# Minibinder replacements against a Blastopirellula CBS domain-containing protein

The binder covers a largely hydrophobic surface on a CBS domain-containing protein from Blastopirellula. Two target helices, rich in alanine and larger aliphatic residues, form most of this patch, and a loop with an accessible backbone and an arginine borders it.

Target sequence: MTGFQLHLTTESVTQLHPVAPLKVDESESLAAVLQKMREQKVGAVLVTKASHMTGIFTERDVLQLMAQQADLTEPISQRMKRSVVLARRCENVATAIKKMAAGGHRRLPLVDANGQPVGMITAAGVLHYLVEHFPEAVYNLPPTERSSAEREGA

Starting binder, 66 residues: DLSELFEALLQFVEKFAPKSVDSGDPSSRVVRAAVRKFRESVKNGKEPTPEALRDFLKVLIAILAR

Co-folded model of the target and the binder:
Amino acid sequence: MTGFQLHLTTESVTQLHPVAPLKVDESESLAAVLQKMREQKVGAVLVTKASHMTGIFTERDVLQLMAQQADLTEPISQRMKRSVVLARRCENVATAIKKMAAGGHRRLPLVDANGQPVGMITAAGVLHYLVEHFPEAVYNLPPTERSSAEREGA
Amino acid sequence: DLSELFEALLQFVEKFAPKSVDSGDPSSRVVRAAVRKFRESVKNGKEPTPEALRDFLKVLIAILAR
């Protein structure tokens, strides 16, 4: 039973359950973007100009702003990361995971054929994918080093 | 391709797992053991054993949940 679904489900990054991204325009102030991140409870935003992705800004970048006592009236284009590793819809699951690993990123923006952001691949989505495809491996084997309630309920 | 997926997952664990030269970090020892066991289990295109897969997935879940 294991494995027969895997070759079909590895063809599209949509199997990683991309979430809707929070998008902001390049001209928005750092203050406005930080407020949106807090209100939406997100750790990253995708920065756009004329609907095309131009950068990313993350919680790690927030920490750097605070350490540098940055002027929060500045536009986000002054502080965003412009070199962004991303996935395209045509890419498979393994390629997306390799990109996350190689770049050290827990989030991977997803763009369409025109370069417009349409999603965000996240660590939670990768976890969701694994649980869907390997449930027997999680629940049916004896534990060696665990204290999870799920294992006690077995 | 399952071998490509498994290699990607191994790279992910190796990138995001805590790495310590100091042997006082027990999660680092668990990670290294699970990675070694899983890598050997899938060597030469084999499917992973259920135990190796389970141990590897536990490590991966812990990393992904952080």

All structures and binding effects described here come from computational prediction, and none is a laboratory measurement.

In the starting model, binder helix 1 places L5 on target Y129, A8 and L9 around target I97, and F12 on target I97 and M100. Binder K15 and F16 reach the target loop that runs through G104, H105 and R106. From helix 3, binder L53, L57, I61 and L64 together cover target A123, L127, L130 and F134, while binder I63 makes a backbone hydrogen bond to target R106. Each variant is built from and compared with the parent, meaning the best design up to that point.

## K19M+L57I

This pair is predicted to improve binding. Binder position 19 lies in a loop and has no stable target contact as either residue. In helix 3, L57 rests on target L130, whereas I57 only grazes it and its neighbours. Binder L60 gains contact with target L127, and binder L64 with target A124, so the β-branched isoleucine may let the helix settle differently. Neither replacement is tested alone, and both pass into the new parent.

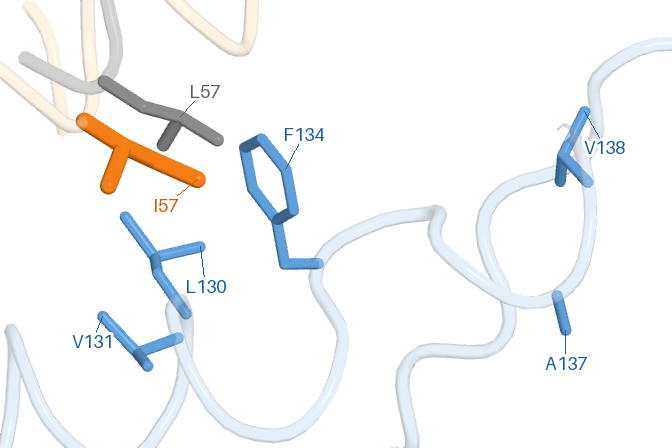
L57I near target L130, V131 and F134, with the old side chain in gray, the new one in orange and target residues in blue. Here and below, any dashes link polar atoms that lie close in one sampled model; the text counts only contacts that most of the models share.

## V13G+I61A

Predicted binding is greatly impaired, and the model finds no reliable placement for the binder. Alanine shortens the helix 3 side chain that lies against target L127. Binder V13 has no lasting target contact, but a flexible glycine there could destabilize helix 1. Either effect might contribute.

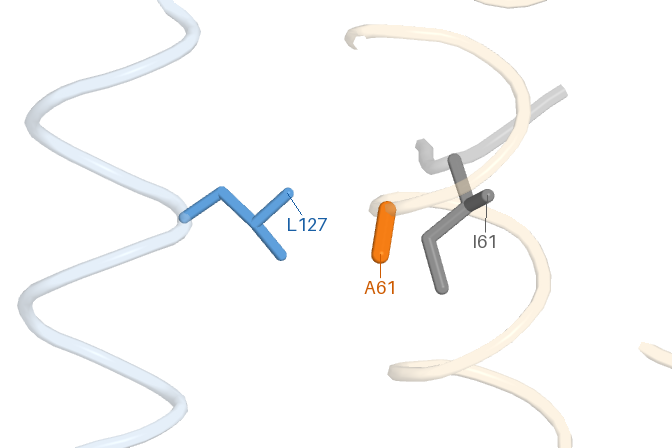
I61A beside target L127.

## P48R+T49I

These loop replacements are predicted to impair binding severely. Binder P48 rests against target L6, a contact that arginine does not keep, and position 49 engages the target in neither form. The binder shifts: its E4 and A8 leave target A94, while its F12 picks up target V126 and L127. The rigid proline may help hold the helices in their original alignment.

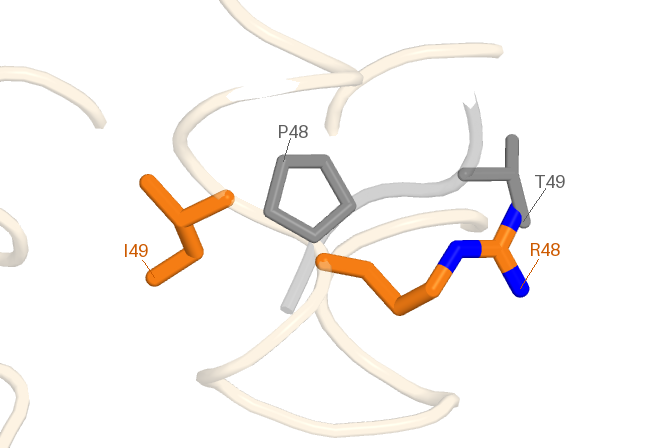
P48R+T49I with the old binder laid onto the new pose and no target residue near enough to draw.

## E47D+I63L

Although both replacements are conservative, they are predicted to impair binding sharply. In the binder loop, E47 brushes target F4, Q5 and L6, and the shorter aspartate reaches only Q5. In helix 3, leucine loses the faint contact of I63 with target R106, and neighbouring binder L64 comes off target A124. These small losses do not readily explain so large an effect.

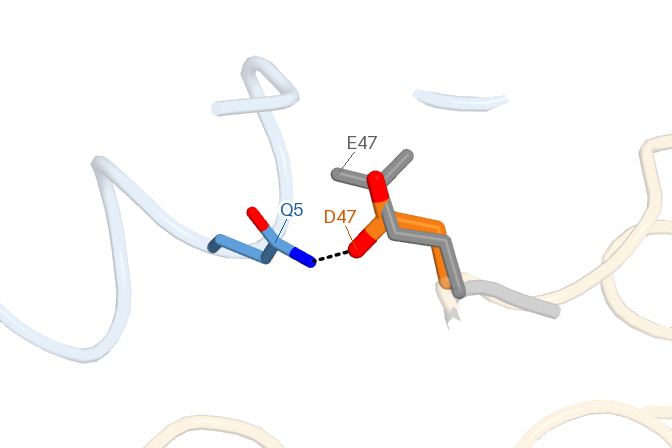
E47D near target Q5, with the old binder superimposed on the new pose.

## L5I+L64R

The model predicts a large impairment of binding. In helix 1, I5 keeps target A94 but loses target Y129. In helix 3, L64 covers target A123, A124 and L127, whereas arginine lies against target V131 in a shifted pose that also takes binder L60 off L127. A charged group is probably a poor match for the nonpolar patch that the leucine occupies.

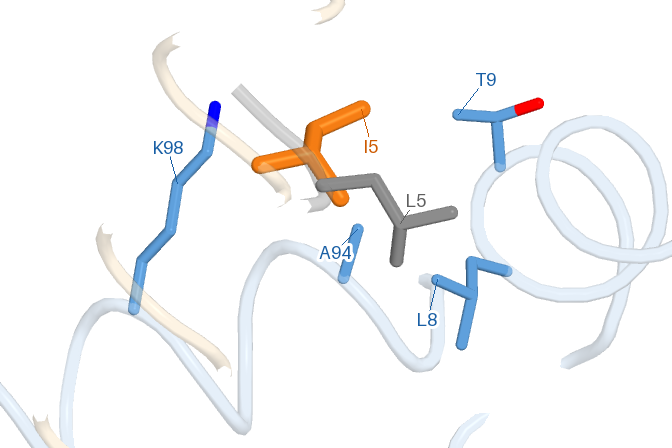
L5I among target L8, T9, A94 and K98, with the old binder laid onto the new pose.

## A8L+K15Y

This helix 1 pair is predicted to impair binding greatly, leaving no dependable model of the complex. Binder A8 fits against target A94, I97 and K98, where leucine may be too bulky. Binder K15 lies along target A101 and G104, and a stiff aromatic ring may follow that surface less easily than lysine does.

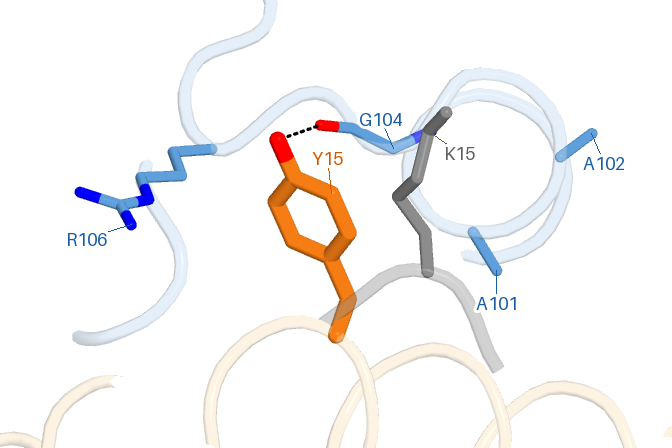
K15Y near target A101, A102, G104 and R106.

## F12L+A65L

Here the prediction is impaired binding. In helix 1, L12 retains target I97 and M100 but trades A123 for A101, suggesting that it cannot bridge the two target helices as phenylalanine does. In helix 3, L65 reaches target A124 and L127, which A65 does not. Binder L64 loses A124, however, and binder E4 loses its salt bridge to target K98. A new hydrophobic contact can come at the expense of existing ones.

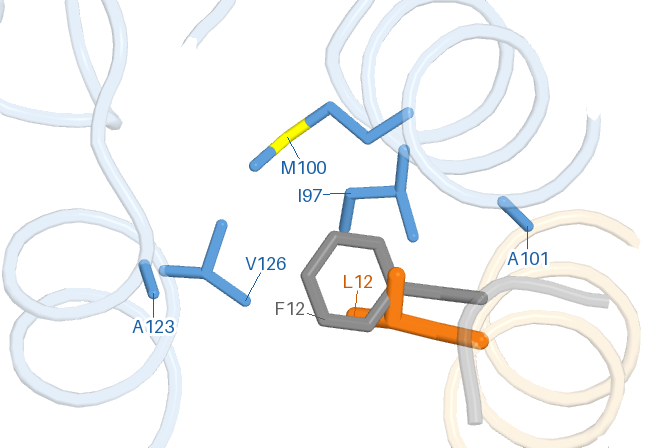
F12L among target I97, M100, A101, A123 and V126.

## P48T+I63L

Binding is predicted to be far weaker, and the binder's position is uncertain. The variant removes the loop proline that meets target L6 and changes the branching of a helix 3 residue that skims target R106. Both positions also figure in earlier unfavourable pairs, but their separate effects remain unknown.

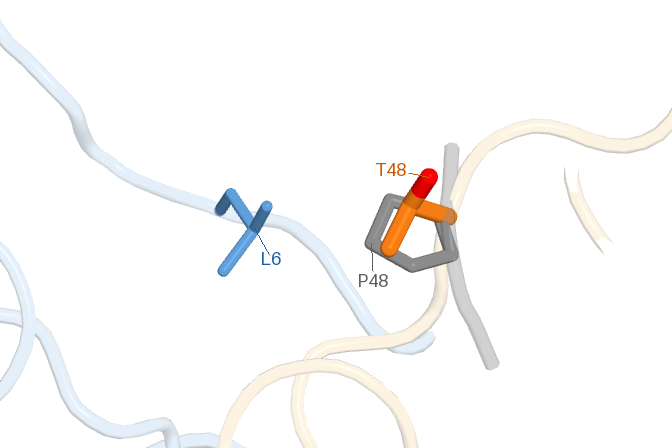
P48T near target L6, with the variant laid onto the parent's pose.

## F16V+I61V

Shrinking these two side chains is predicted to impair binding markedly. In helix 1, V16 keeps target G104 and R106 and adds a backbone hydrogen bond to R106, but loses H105. In helix 3, V61 meets target V131 instead of L127. The pose moves, pulling binder A8 away from target A94 and I97. The larger side chains may be needed to keep the binder in register.

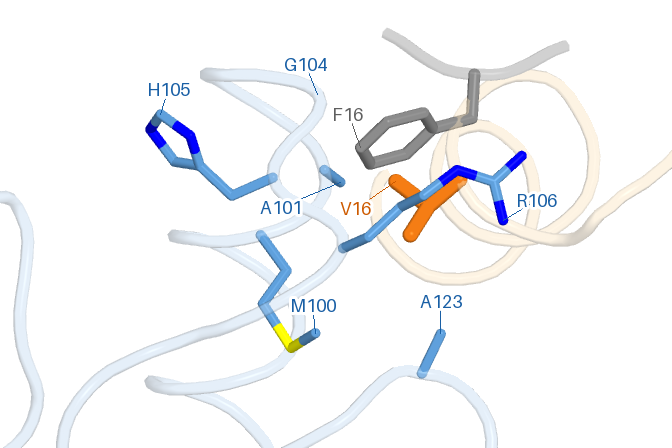
F16V beside target G104, H105, R106 and A123.

## F12K+L60F

A severe impairment is predicted, with no trustworthy bound arrangement. Lysine at binder position 12 would bring a charge into the hydrophobic site formed by target I97, M100 and A123, probably at a high desolvation cost. In helix 3, phenylalanine may crowd the space where L60 meets target L127 and L130.

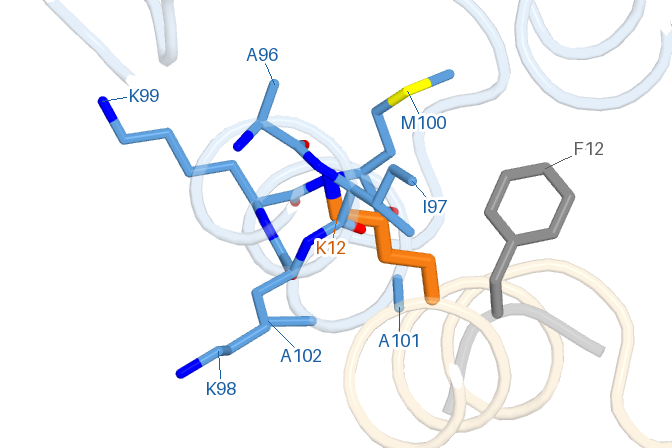
F12K near target I97, M100 and A101, with the variant overlaid on the parent's pose.

## K15R+L53M

Together these replacements are predicted to improve binding. In helix 1, R15 keeps the lysine's contacts with target A101 and G104 and adds hydrogen bonds to the backbone of target A101 and A102. Its guanidinium group has several donors, which suit the exposed carbonyls at a helix end. In helix 3, L53 only grazes target F4 and L6, whereas the longer, flexible methionine settles against target L130, F134 and A137.

Binder F6, P50 and I57 also gain packing against target F134, E136 and L130, respectively, although binder E4 loses target A94 and K98, and binder L9 loses target I97. Either replacement could supply the benefit. This variant becomes the parent, with K19M+L57I retained.

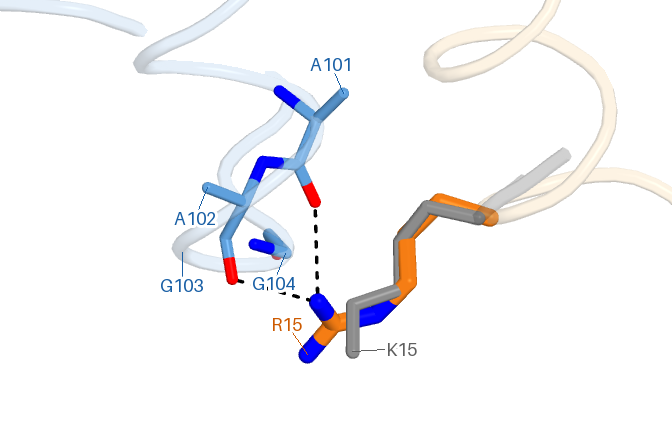
K15R beside target A101, A102, G103 and G104.

## F12L+I63L

Against the new parent, this variant is predicted to impair binding greatly, and it cannot be placed with confidence. In the parent, binder F12 spans target I97, M100 and A123, and binder I63 makes a backbone hydrogen bond to target R106. Leucine may underfill the first site and alter the backbone geometry at the second.

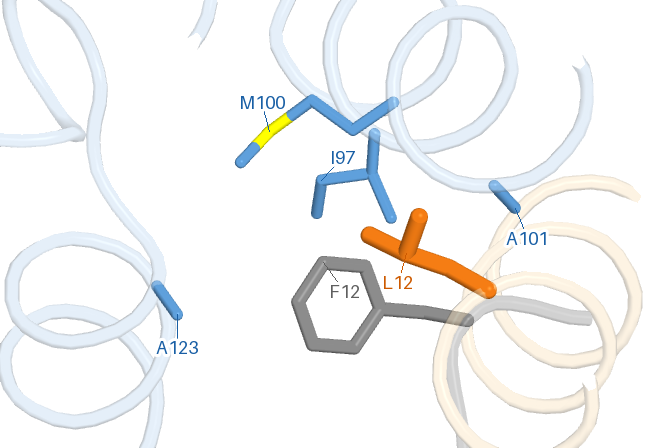
F12L near target I97, M100, A101 and A123, with the variant laid onto the parent's pose.

## Q11W+F12W

Adjacent tryptophans in helix 1 strongly impair predicted binding, and no well-defined complex emerges. Binder Q11 only brushes target K98 and A101, so there is no evident pocket for a large ring. At binder position 12, tryptophan preserves aromatic character but may exceed the room between target I97, M100 and A123.

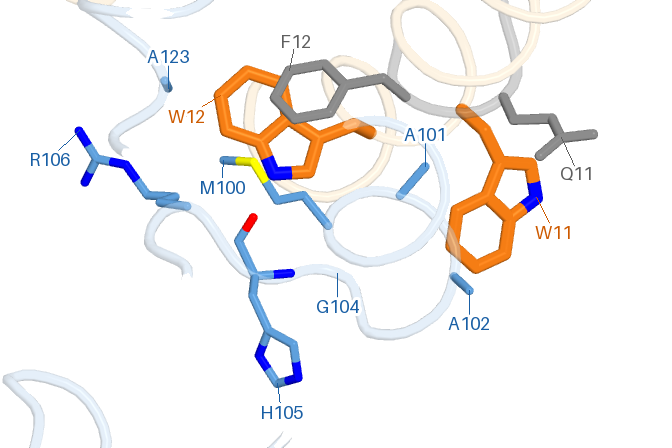
Q11W+F12W near target M100, A101, H105, R106 and A123.

## F12L+R15K

This combination is predicted to impair binding heavily. Binder L12 again exchanges target A123 for A101. Lysine at binder position 15 still lies on target A101 and G104 but lacks arginine's hydrogen bonds to the target backbone. Binder M53 and I57 also lose target L130. The result fits a useful role for R15, though the accompanying F12L prevents a clean test.

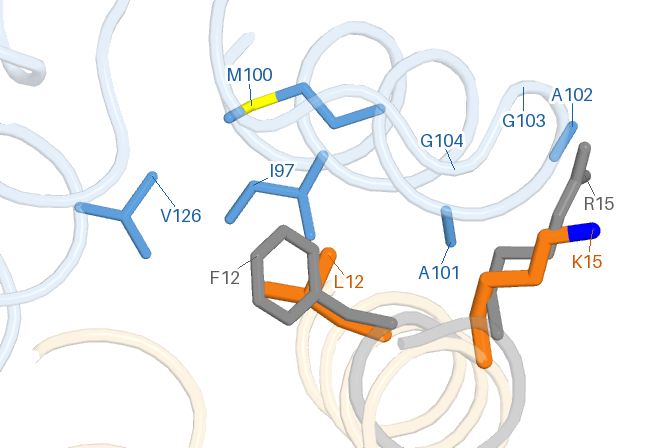
F12L+R15K with target I97, M100, A101, A102 and G104.

## F12L+R66N

Modelled binding is much impaired. Binder L12 shows the same loss of target A123, while the binder's last residue makes only glancing contact with target R106 as either arginine or asparagine. Elsewhere, binder L5, M53 and L64 lose target Y129, L130 and A124, respectively. Any relief from removing a positive charge near R106 appears too small to compensate.

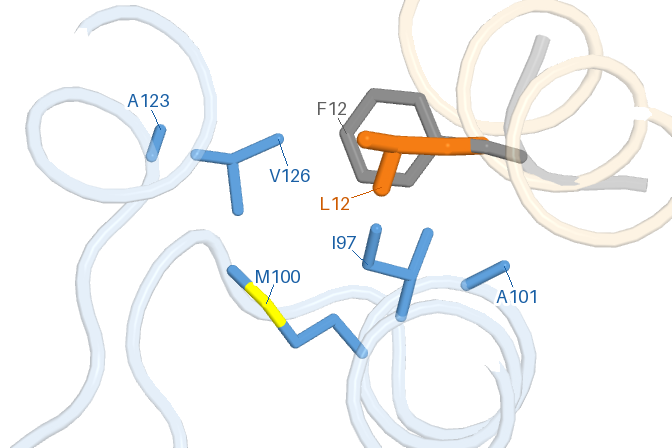
F12L surrounded by target I97, M100, A101, A123 and V126.

## F12L+A52V

The pair is predicted to impair binding. Binder L12 once more reaches target A101 in place of A123, and position 52 in helix 3 has no persistent target contact before or after. Nearby, binder I57 moves from target L130 to V138, binder M53 also leaves L130, and binder P50 loses target E136. Valine may disturb the start of the helix, but L130 contacts are also lost in F12L variants without it.

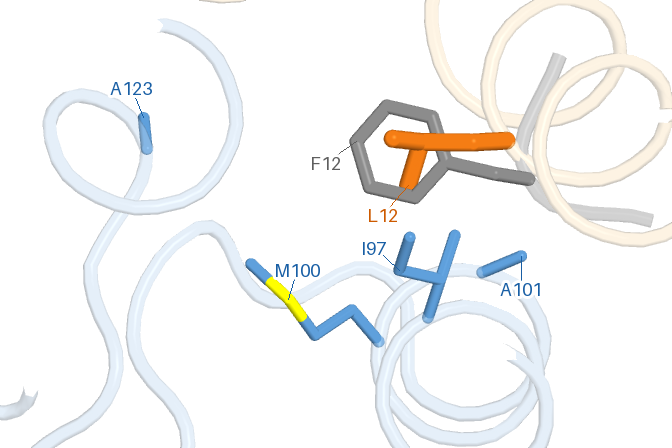
F12L with target I97, M100, A101 and A123.

## F56Y+L60P

These helix 3 replacements are predicted to impair binding drastically, and the bound orientation is unresolved. Tyrosine adds a polar hydroxyl where binder F56 meets target L130. Proline removes the leucine that covers target V126 and L127 and, lacking a backbone NH, probably distorts the helix.

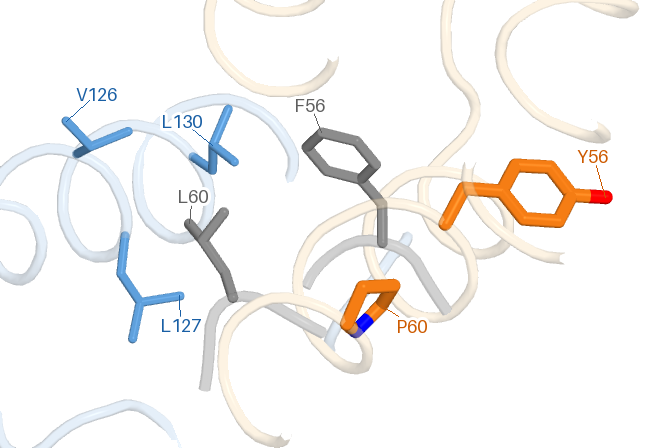
F56Y+L60P near target V126, L127 and L130, with the variant superimposed on the parent's pose.

## D1L+I57W

The prediction is a major impairment of binding, without a credible docked structure. Binder D1 sits at the chain's tip and only skims target L8 and T9. Binder I57 lies within the interface against target L130, so crowding by tryptophan is a plausible cause, although this pair cannot establish it.

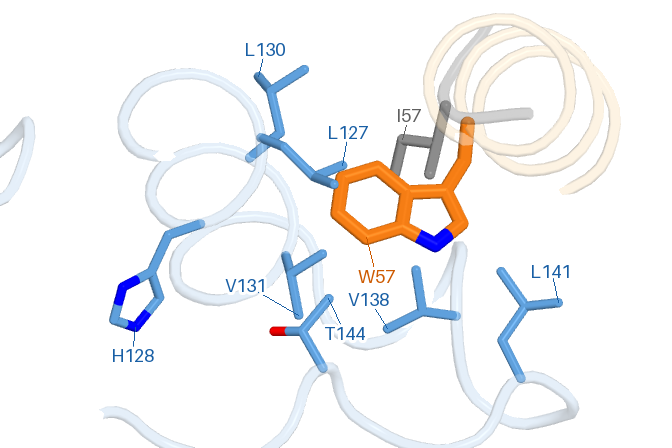
I57W near target L127, L130, V131 and V138, with the variant laid onto the parent's pose.

## K15R+K19M+L53M+L57I

The best design overall combines K19M+L57I with K15R+L53M. It is predicted to bind better than the starting design, and its interface is modelled with confidence.

Final binder: DLSELFEALLQFVERFAPMSVDSGDPSSRVVRAAVRKFRESVKNGKEPTPEAMRDFIKVLIAILAR

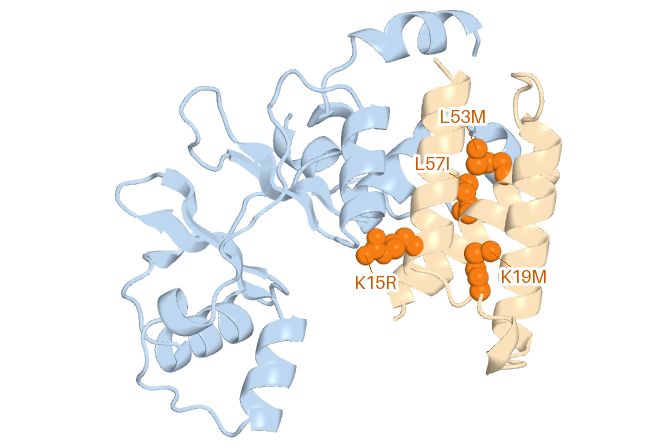
The final complex, with the target in pale blue, the binder in pale orange and the side chains of K15R+K19M+L53M+L57I as orange spheres.

The predictions favor a closely fitted hydrophobic face with hydrogen bonds at its edge. Because every variant changes two residues, preferences at single positions are inferences. On binder helix 1, the favored pattern is a small residue at 8 against target A94, I97 and K98, phenylalanine at 12 bridging target I97, M100 and A123, arginine at 15 for the backbone of target A101 and A102, and phenylalanine at 16 along the target loop. Binder leucines 5 and 9 cover target Y129 and L130.

On binder helix 3, the models favor methionine at 53, phenylalanine at 56 and isoleucine at 57 around target L130. Aliphatic binder residues L60, I61 and L64 surround target L127, and binder I63 keeps its backbone hydrogen bond to target R106.

The predictions argue against charge at binder positions 12 and 64, extra bulk at 8, 57 and 60, smaller side chains at 16 and 61, glycine or proline in the middle of the contacting helices, and loss of the loop proline at 48. The most consistent warning concerns binder F12: every variant that replaces it, whether with leucine, lysine or tryptophan, is predicted to bind less well than its parent.